Researcher: The target is the molecular chaperone DnaK from Pseudomonadota, possibly a single domain of it: MTVDLKPFRDRIEADLTRLEAAIEEIQRSAAPVTLDQSSVGRLSRMDALQQQAMAQGTLGRLRVSRRRLLAAIERIETGVFGRCCQCDDAIESDRLEADPGTVFCLECAAERGAGDGR

The starting nanobody, numbered sequentially along its chain, is: EVQLVESGGGLVQTGDSLRLSCAASGSISSSGATAWFRQAPGKQRELVARVNHRGTILYADFAKVRFTISRDTAKQTVYLQMSSLRPEDTAVYYCAVIEEGFFYWGQGTQVTVSS

Folding the sequences together gives this model.
Amino acid sequence: MTVDLKPFRDRIEADLTRLEAAIEEIQRSAAPVTLDQSSVGRLSRMDALQQQAMAQGTLGRLRVSRRRLLAAIERIETGVFGRCCQCDDAIESDRLEADPGTVFCLECAAERGAGDGR
Amino acid sequence: EVQLVESGGGLVQTGDSLRLSCAASGSISSSGATAWFRQAPGKQRELVARVNHRGTILYADFAKVRFTISRDTAKQTVYLQMSSLRPEDTAVYYCAVIEEGFFYWGQGTQVTVSS
């Protein structure tokens, strides 16, 4: 089972770079809204708070994605990348190429989903 | 959450044997794997041996002959028996639980093999 890991590492590192840039951008644009006592801004203030909440949700999803990709790098560096973490069989190559964060082979993923409805 | 405590490291001479233990406290998922890794100075952490939830064992090539992983699931403890130790085995040895591809590490125990 000798898989050339360089293409996967390069993809993951590129994706991490893009994710980190996106996280920084959203953090910068989602700075806390300073509420003043001007009545002119009440509806604008509500829209800004809603945008901040949506930005925080997006940040959460991006941070989960970053954690998944960092773990994939850790699997490459520790020599277990591409092996199903449940059964130790090789993960199907098309699954791994579609999502390098994949950690279950098709069969094990189906078993896990049957219990949780996922 | 899982907390892992390694023990059994120390200074030994070339040719000696050493048994490392890793005790887990807290819950370990029934689907998790338990493993030993090592990290020599200036090198990346590398797998030594892994046992999955079904008892299937994977060894790194350097470990296949000289090292044996075993597990006592009732005590939530995993062991690494190391034989015929050599100076190149000098490293910090880490216990890990691997759940859904995420690593949960112990603090590490130093193994030093003098010539």

Modeller: All structures and outcomes here come from computational prediction, and none is a laboratory measurement.

Researcher: What does T56I+F102Q+F103L do? The binder's Thr56, in CDR2, grazes the target's Asp88. In CDR3, Phe102 rests against the target's Arg67 and Ala71, and Phe103 against Glu74 and Arg75.

Modeller: It is predicted to weaken binding. No reliable pose emerges, so the new contacts are unknown. Removing both aromatic rings may loosen the hold on the target's helix, but the edits cannot be judged separately.

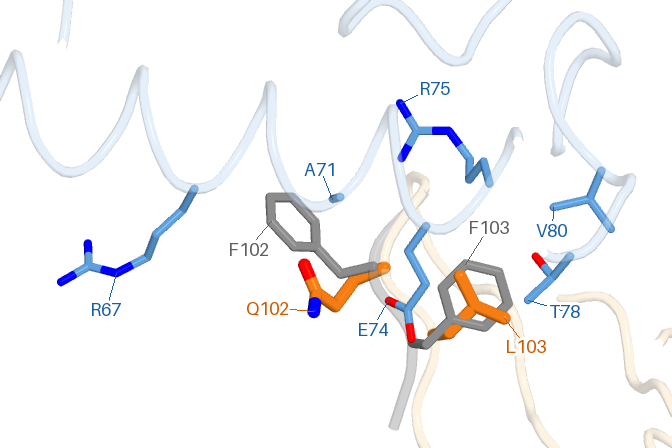
F103L and F102Q near the target's Arg67, Ala71, Glu74 and Arg75, with old side chains gray, new ones orange and target residues blue. These views use one predicted model apiece and draw its polar contacts as dashes; some don't hold up in repeat predictions, and the text doesn't count them.

Researcher: And G101Q? The backbone of the binder's Gly101, in CDR3, hydrogen-bonds to the target's Arg75.

Modeller: Predicted binding weakens sharply, and the nanobody has no dependable placement. Glutamine may disturb the loop's shape without offering a useful contact in return.

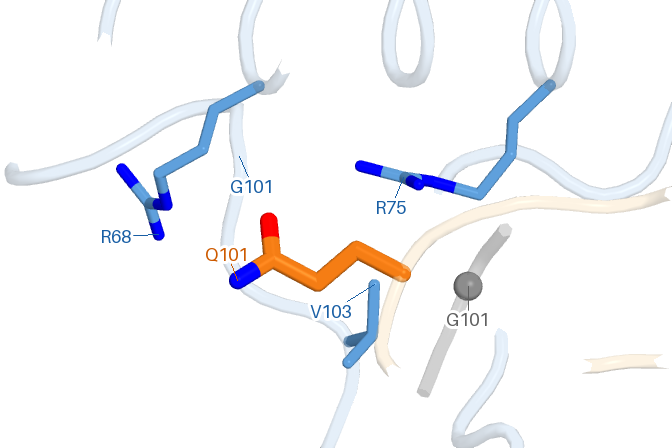
G101Q with the target's Arg68, Arg75 and Val103.

Researcher: What about T56S, at the threonine that brushes the target's Asp88?

Modeller: Predicted binding is essentially unchanged. Serine keeps the hydroxyl and the same faint contact, so threonine's methyl group seems to add little. The starting design remains the baseline.

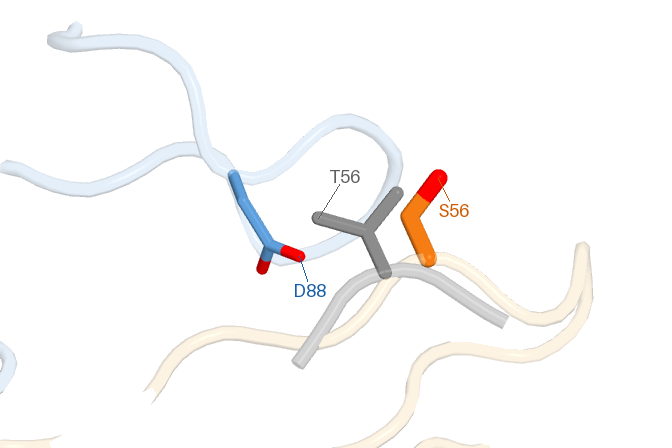
T56S beside the target's Asp88.

Researcher: How does T56I+F102L fare? Thr56 is at the edge of the target's Asp88, and Phe102 lies against its Arg67 and Ala71.

Modeller: The pair is predicted to weaken binding greatly, leaving no trustworthy pose. Leucine may be a poor substitute for the flat ring, or isoleucine may sit badly beside a charged aspartate.

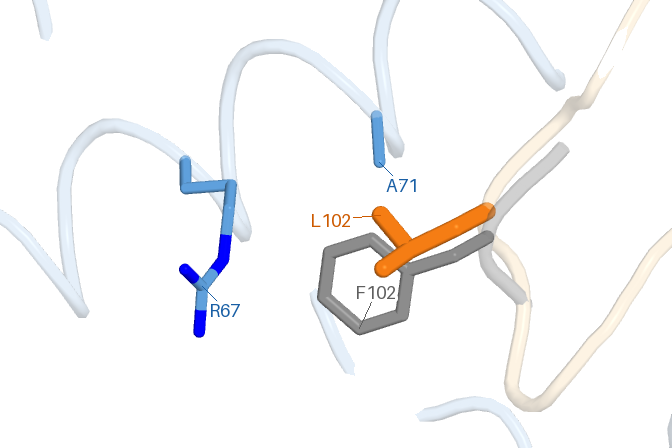
F102L with the target's Arg67 and Ala71.

Researcher: The binder's Asn52, in CDR2, hydrogen-bonds to the backbone of the target's Gln86. What happens with N52V?

Modeller: The prediction stays about level. Valine gives up the hydrogen bond but nestles against Gln86 and Cys87, while the binder's Tyr104 gains a hydrogen bond to the target's Arg67. These gains may offset the loss, which suggests position 52 need not be polar.

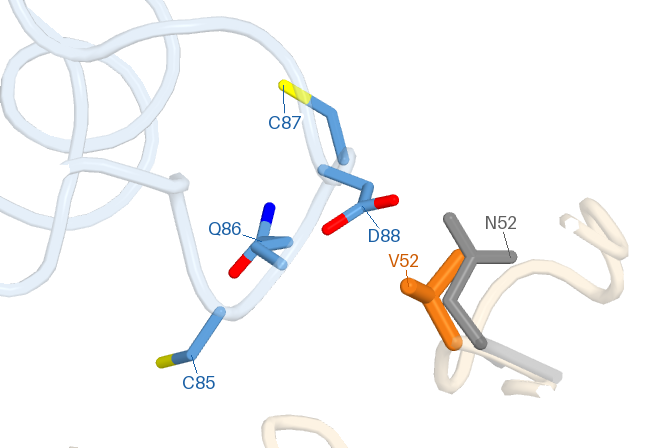
N52V with the target's Cys85, Gln86, Cys87 and Asp88.

Researcher: Take H53F+E100D+Y104D. In CDR2, His53 leans on the target's Gln86 and hydrogen-bonds to its backbone. In CDR3, Glu100 forms a salt bridge with the target's Arg112, and Tyr104 skims Arg67.

Modeller: There is little change in predicted binding, so the baseline stands. Phe53 still leans on Gln86 without the hydrogen bond, Asp100 keeps the salt bridge, and Asp104 has no lasting contact. The lost contacts appear dispensable in this pose, though opposing effects could cancel.

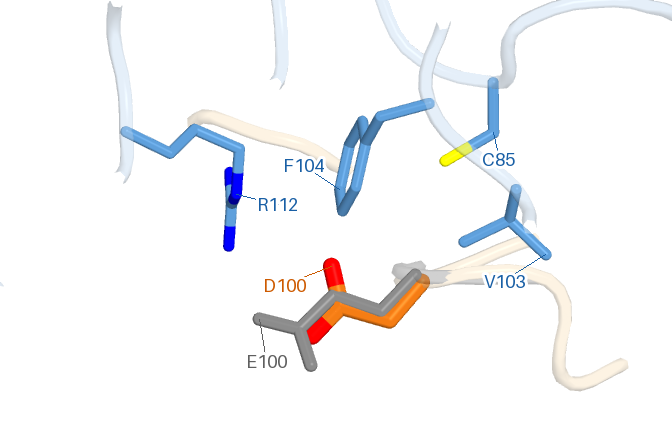
E100D with the target's Val103, Phe104 and Arg112.

Researcher: What about R54Y+F102S? Arg54, in CDR2, makes a salt bridge with the target's Glu111, and Phe102 covers its Arg67 and Ala71.

Modeller: Binding is predicted to weaken, and the pose becomes uncertain. Tyrosine cannot supply the positive charge and serine offers much less surface than the ring, so either loss could matter.

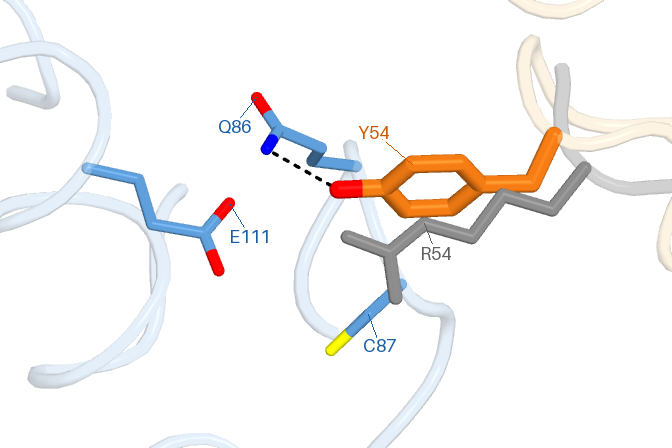
R54Y with the target's Gln86, Cys87 and Glu111.

Researcher: And N52A+F103L? Asn52 has its hydrogen bond to the target's Gln86 backbone, and Phe103 sits against Glu74 and Arg75.

Modeller: This design is predicted to strengthen binding and becomes the baseline. Ala52 fits against Cys87 and Asp88, and Leu103 touches Thr78 as well as Glu74 and Arg75. The binder's Ser31, Ala33 and Arg50 also gain contact with the target's Phe104, Cys85 and Arg83, respectively. Smaller side chains may let the surfaces settle closer, though neither edit can take sole credit.

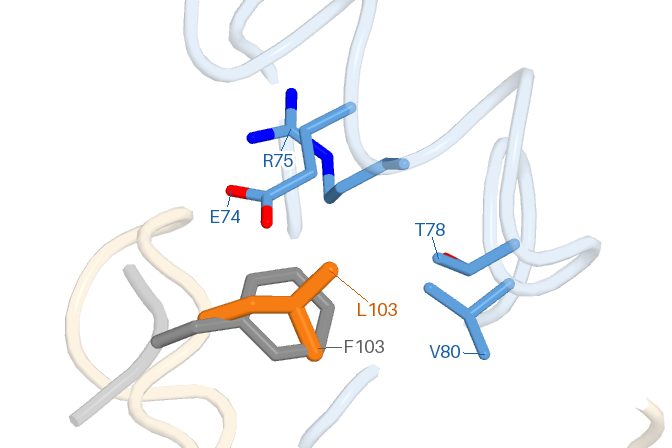
F103L with the target's Glu74, Arg75, Thr78 and Val80.

Researcher: What does R50K+A52K+F102H do? Arg50, in CDR2, forms a salt bridge with the target's Asp88 but also presses against the like-charged Arg83. Ala52 meets Cys87 and Asp88, and Phe102 meets Arg67 and Ala71.

Modeller: It is predicted to weaken binding severely, with no credible pose. A long, charged lysine may not fit where alanine sits snugly, although the other edits could contribute.

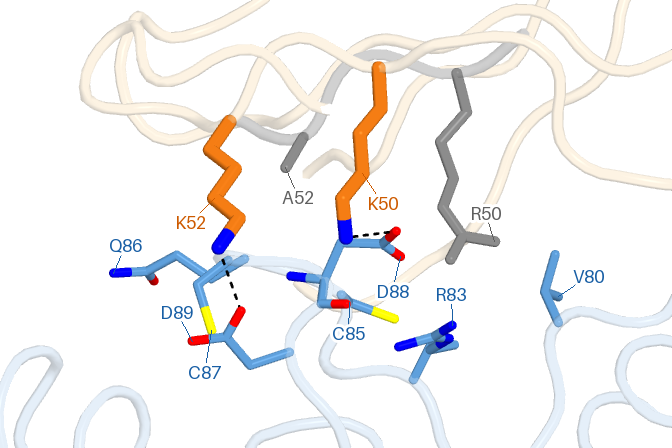
R50K and A52K near the target's Arg83, Cys87 and Asp88.

Researcher: Leu58, in CDR2, makes only glancing contact with the target's Asp88. How does L58Y do?

Modeller: The edit is predicted to strengthen binding, and it joins the baseline. Tyrosine makes the same marginal contact with Asp88, so the contacts do not explain the gain.

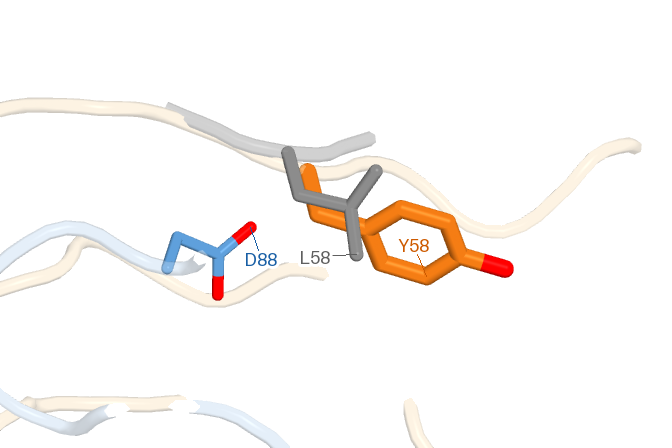
L58Y beside the target's Asp88.

Researcher: What about H53Y? The binder's His53 now has a backbone-to-backbone hydrogen bond with the target's Cys85 and rests on Gln86.

Modeller: Predicted binding holds steady, and the baseline keeps histidine. Tyrosine preserves both interactions, plausibly because one uses only the main chain and the other suits either ring.

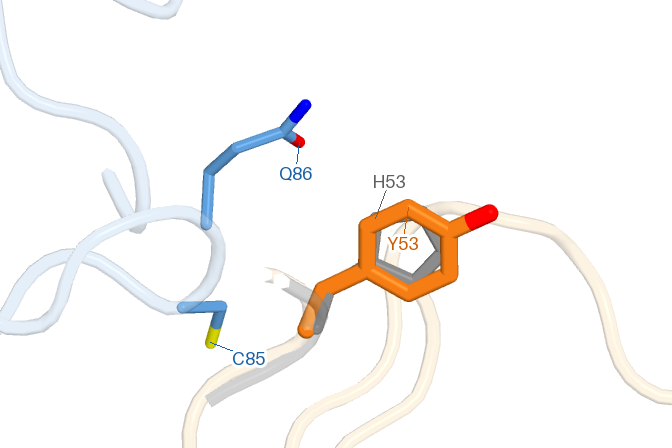
H53Y with the target's Cys85 and Gln86.

Researcher: Consider R54K+F102L. Arg54 lies along the target's Gln86, bonds to it backbone to backbone, and pairs with Glu111. Phe102 still spans Arg67 and Ala71.

Modeller: Together they are predicted to weaken binding. Lys54 keeps all of arginine's interactions and adds Cys87. Leu102, however, holds only Arg67, and the binder's Leu103 loses Thr78. That points to a looser fit along the helix as the likelier cause, without isolating it.

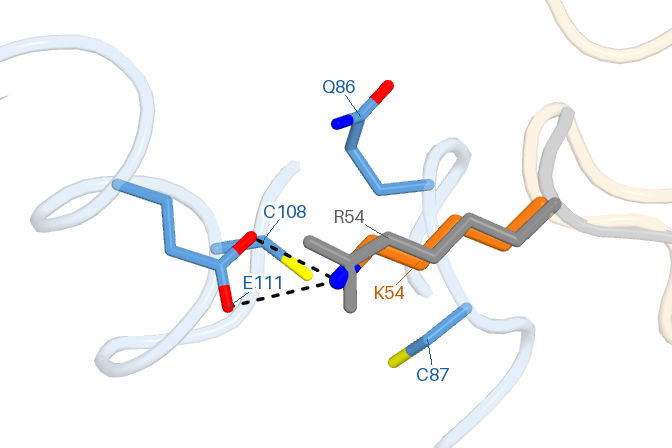
R54K with the target's Gln86, Cys87 and Glu111.

Researcher: And L103V? The binder's Leu103 contacts the target's Glu74, Arg75 and Thr78.

Modeller: Predicted binding weakens. Valine retains only Glu74. It is hydrophobic like leucine but a carbon shorter, and probably lacks the reach to fill this patch of helix.

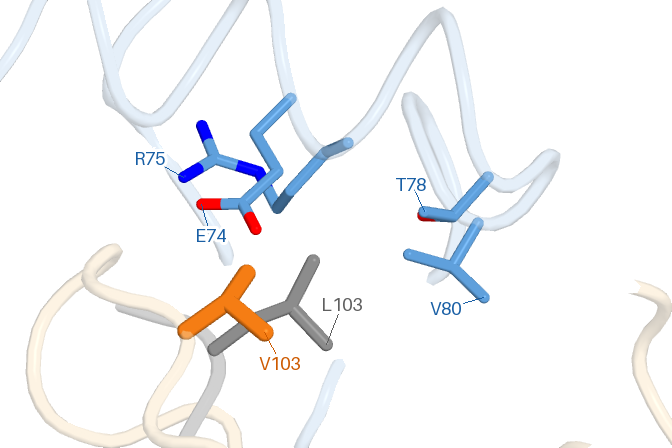
L103V with the target's Glu74, Arg75 and Thr78.

Researcher: In CDR1, Ser31 lightly touches the target's Cys85, Phe104 and Arg112. What does S31D bring?

Modeller: It makes no real difference to predicted binding and is not kept. Aspartate sits against Phe104 and forms a salt bridge with Arg112. The cost of stripping water from those charges may cancel what their pairing gains.

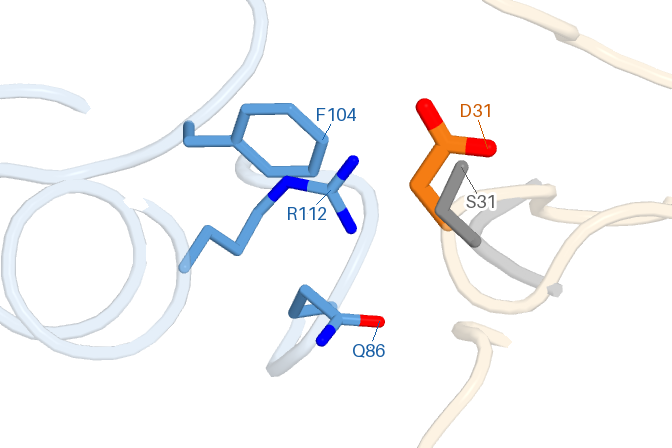
S31D with the target's Gln86, Phe104 and Arg112.

Researcher: Also in CDR1, Ala33 rests against the target's Cys85. What happens with A33M?

Modeller: Binding is predicted to strengthen, making this the new baseline. Methionine keeps Cys85 and extends to Asp88. Its long, flexible side chain probably fills space along the target's loop that alanine leaves empty.

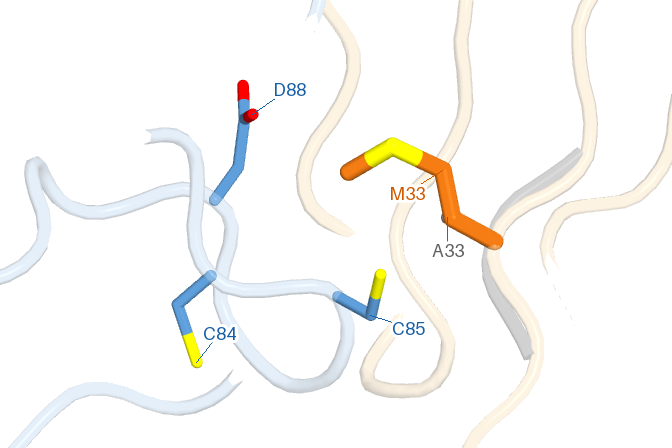
A33M with the target's Cys84, Cys85 and Asp88.

Researcher: How about R50S+G101F+F102S? Arg50 pairs with the target's Asp88 while crowding its Arg83. The binder's Gly101 has its backbone bond to Arg75, and Phe102 lies against Arg67, Arg68 and Ala71.

Modeller: The combination is predicted to strengthen binding, and all three edits enter the baseline. Ser50 hydrogen-bonds to Arg83, giving up the salt bridge but ending the like-charge encounter. The binder's Met33 and Tyr58 now reach Arg83 too.

Phe101 lies across Val64, Arg67 and Arg68, with a backbone hydrogen bond to Arg67, while Ser102 only brushes Arg67 and Ala71. The binder's Ile98 shifts from Cys85 to Arg75. CDR3 seems to rearrange so that the ring at 101 takes over from the one at 102. That could explain why this design tolerates losing Phe102, unlike the earlier ones, which add no replacement ring at 101. The share of each edit is unknown.

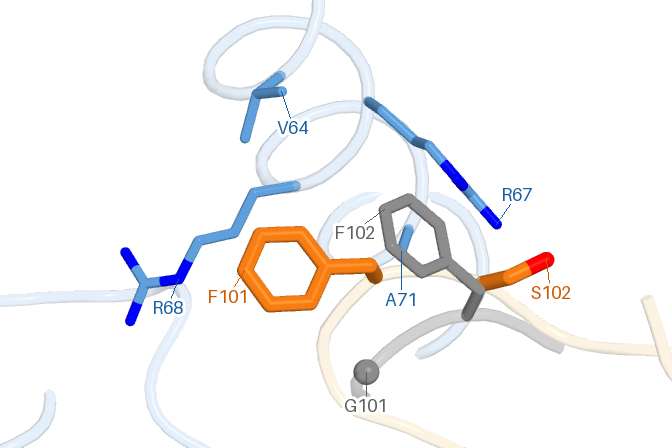
G101F and F102S with the target's Val64, Arg67, Arg68 and Ala71, the old binder laid onto the new pose.

Researcher: What does E100D do here? The binder's Glu100 now lies against the target's Arg68 and Val103, with a salt bridge to Arg68 and a backbone hydrogen bond to Arg75.

Modeller: It is predicted to weaken binding and is not kept. Aspartate retains only the Val103 contact. The same edit appears tolerated in the earlier combination, where the partner is Arg112, but pairing with Arg68 seems to need glutamate's extra length.

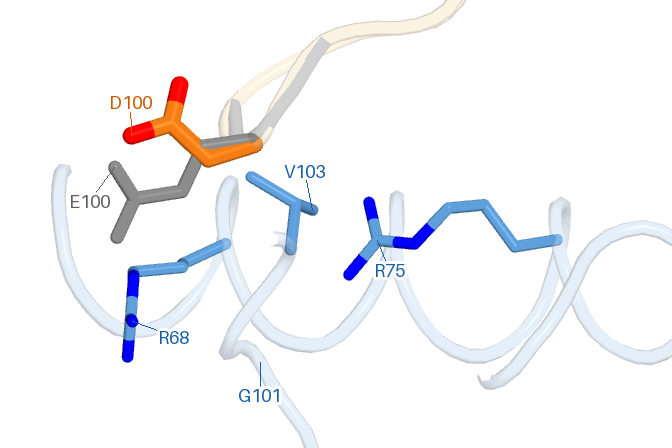
E100D with the target's Arg68, Arg75 and Val103.

Researcher: Which design is best overall?

Modeller: It is the one carrying A33M+R50S+N52A+L58Y+G101F+F102S+F103L. Its interface is confidently modelled, and it is predicted to bind far more strongly than the start.

Its sequence is: EVQLVESGGGLVQTGDSLRLSCAASGSISSSGMTAWFRQAPGKQRELVASVAHRGTIYYADFAKVRFTISRDTAKQTVYLQMSSLRPEDTAVYYCAVIEEFSLYWGQGTQVTVSS

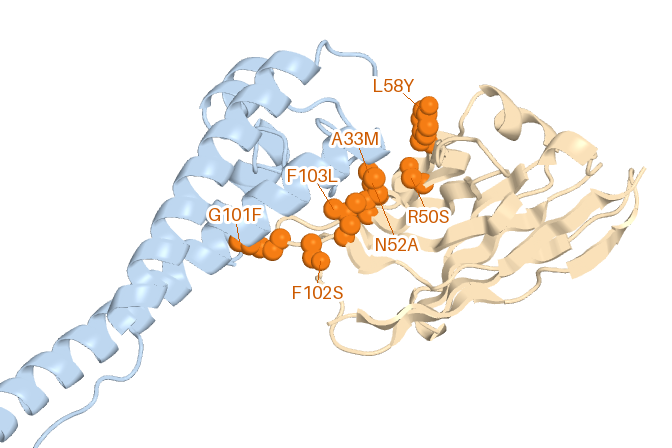
The whole final complex, with the target pale blue, the binder pale orange and the side chains that differ from the start shown as orange spheres.

Researcher: So what does this target want from a binder?

Modeller: The predictions favor a hold on two neighboring surfaces. One is the target's arginine-rich helix from Val64 to Thr78. There the binder does best with an aromatic ring at 101 beside a small residue at 102, glutamate at 100 to reach Arg68, and leucine at 103. The binder's Ile98 and the framework's Phe37 and Trp105 complete that side.

The other is the target's loop from Arg83 to Asp88. The favored binder offers it methionine at 33, a small polar residue at 50, a small nonpolar one at 52 and tyrosine at 58. Positions 53 and 54 supply backbone hydrogen bonds, and a positive charge at 54 pairs with the target's Glu111. Position 53 accepts several rings, and an extra salt bridge from 31 brings no predicted benefit.

The predictions argue against shortening the binder's Leu103 or, in the final pose, Glu100, and against glutamine at 101. Less certainly, since these edits come only in combinations, they disfavor a long charged residue at 52 and removing the ring at 102 without supplying one next door.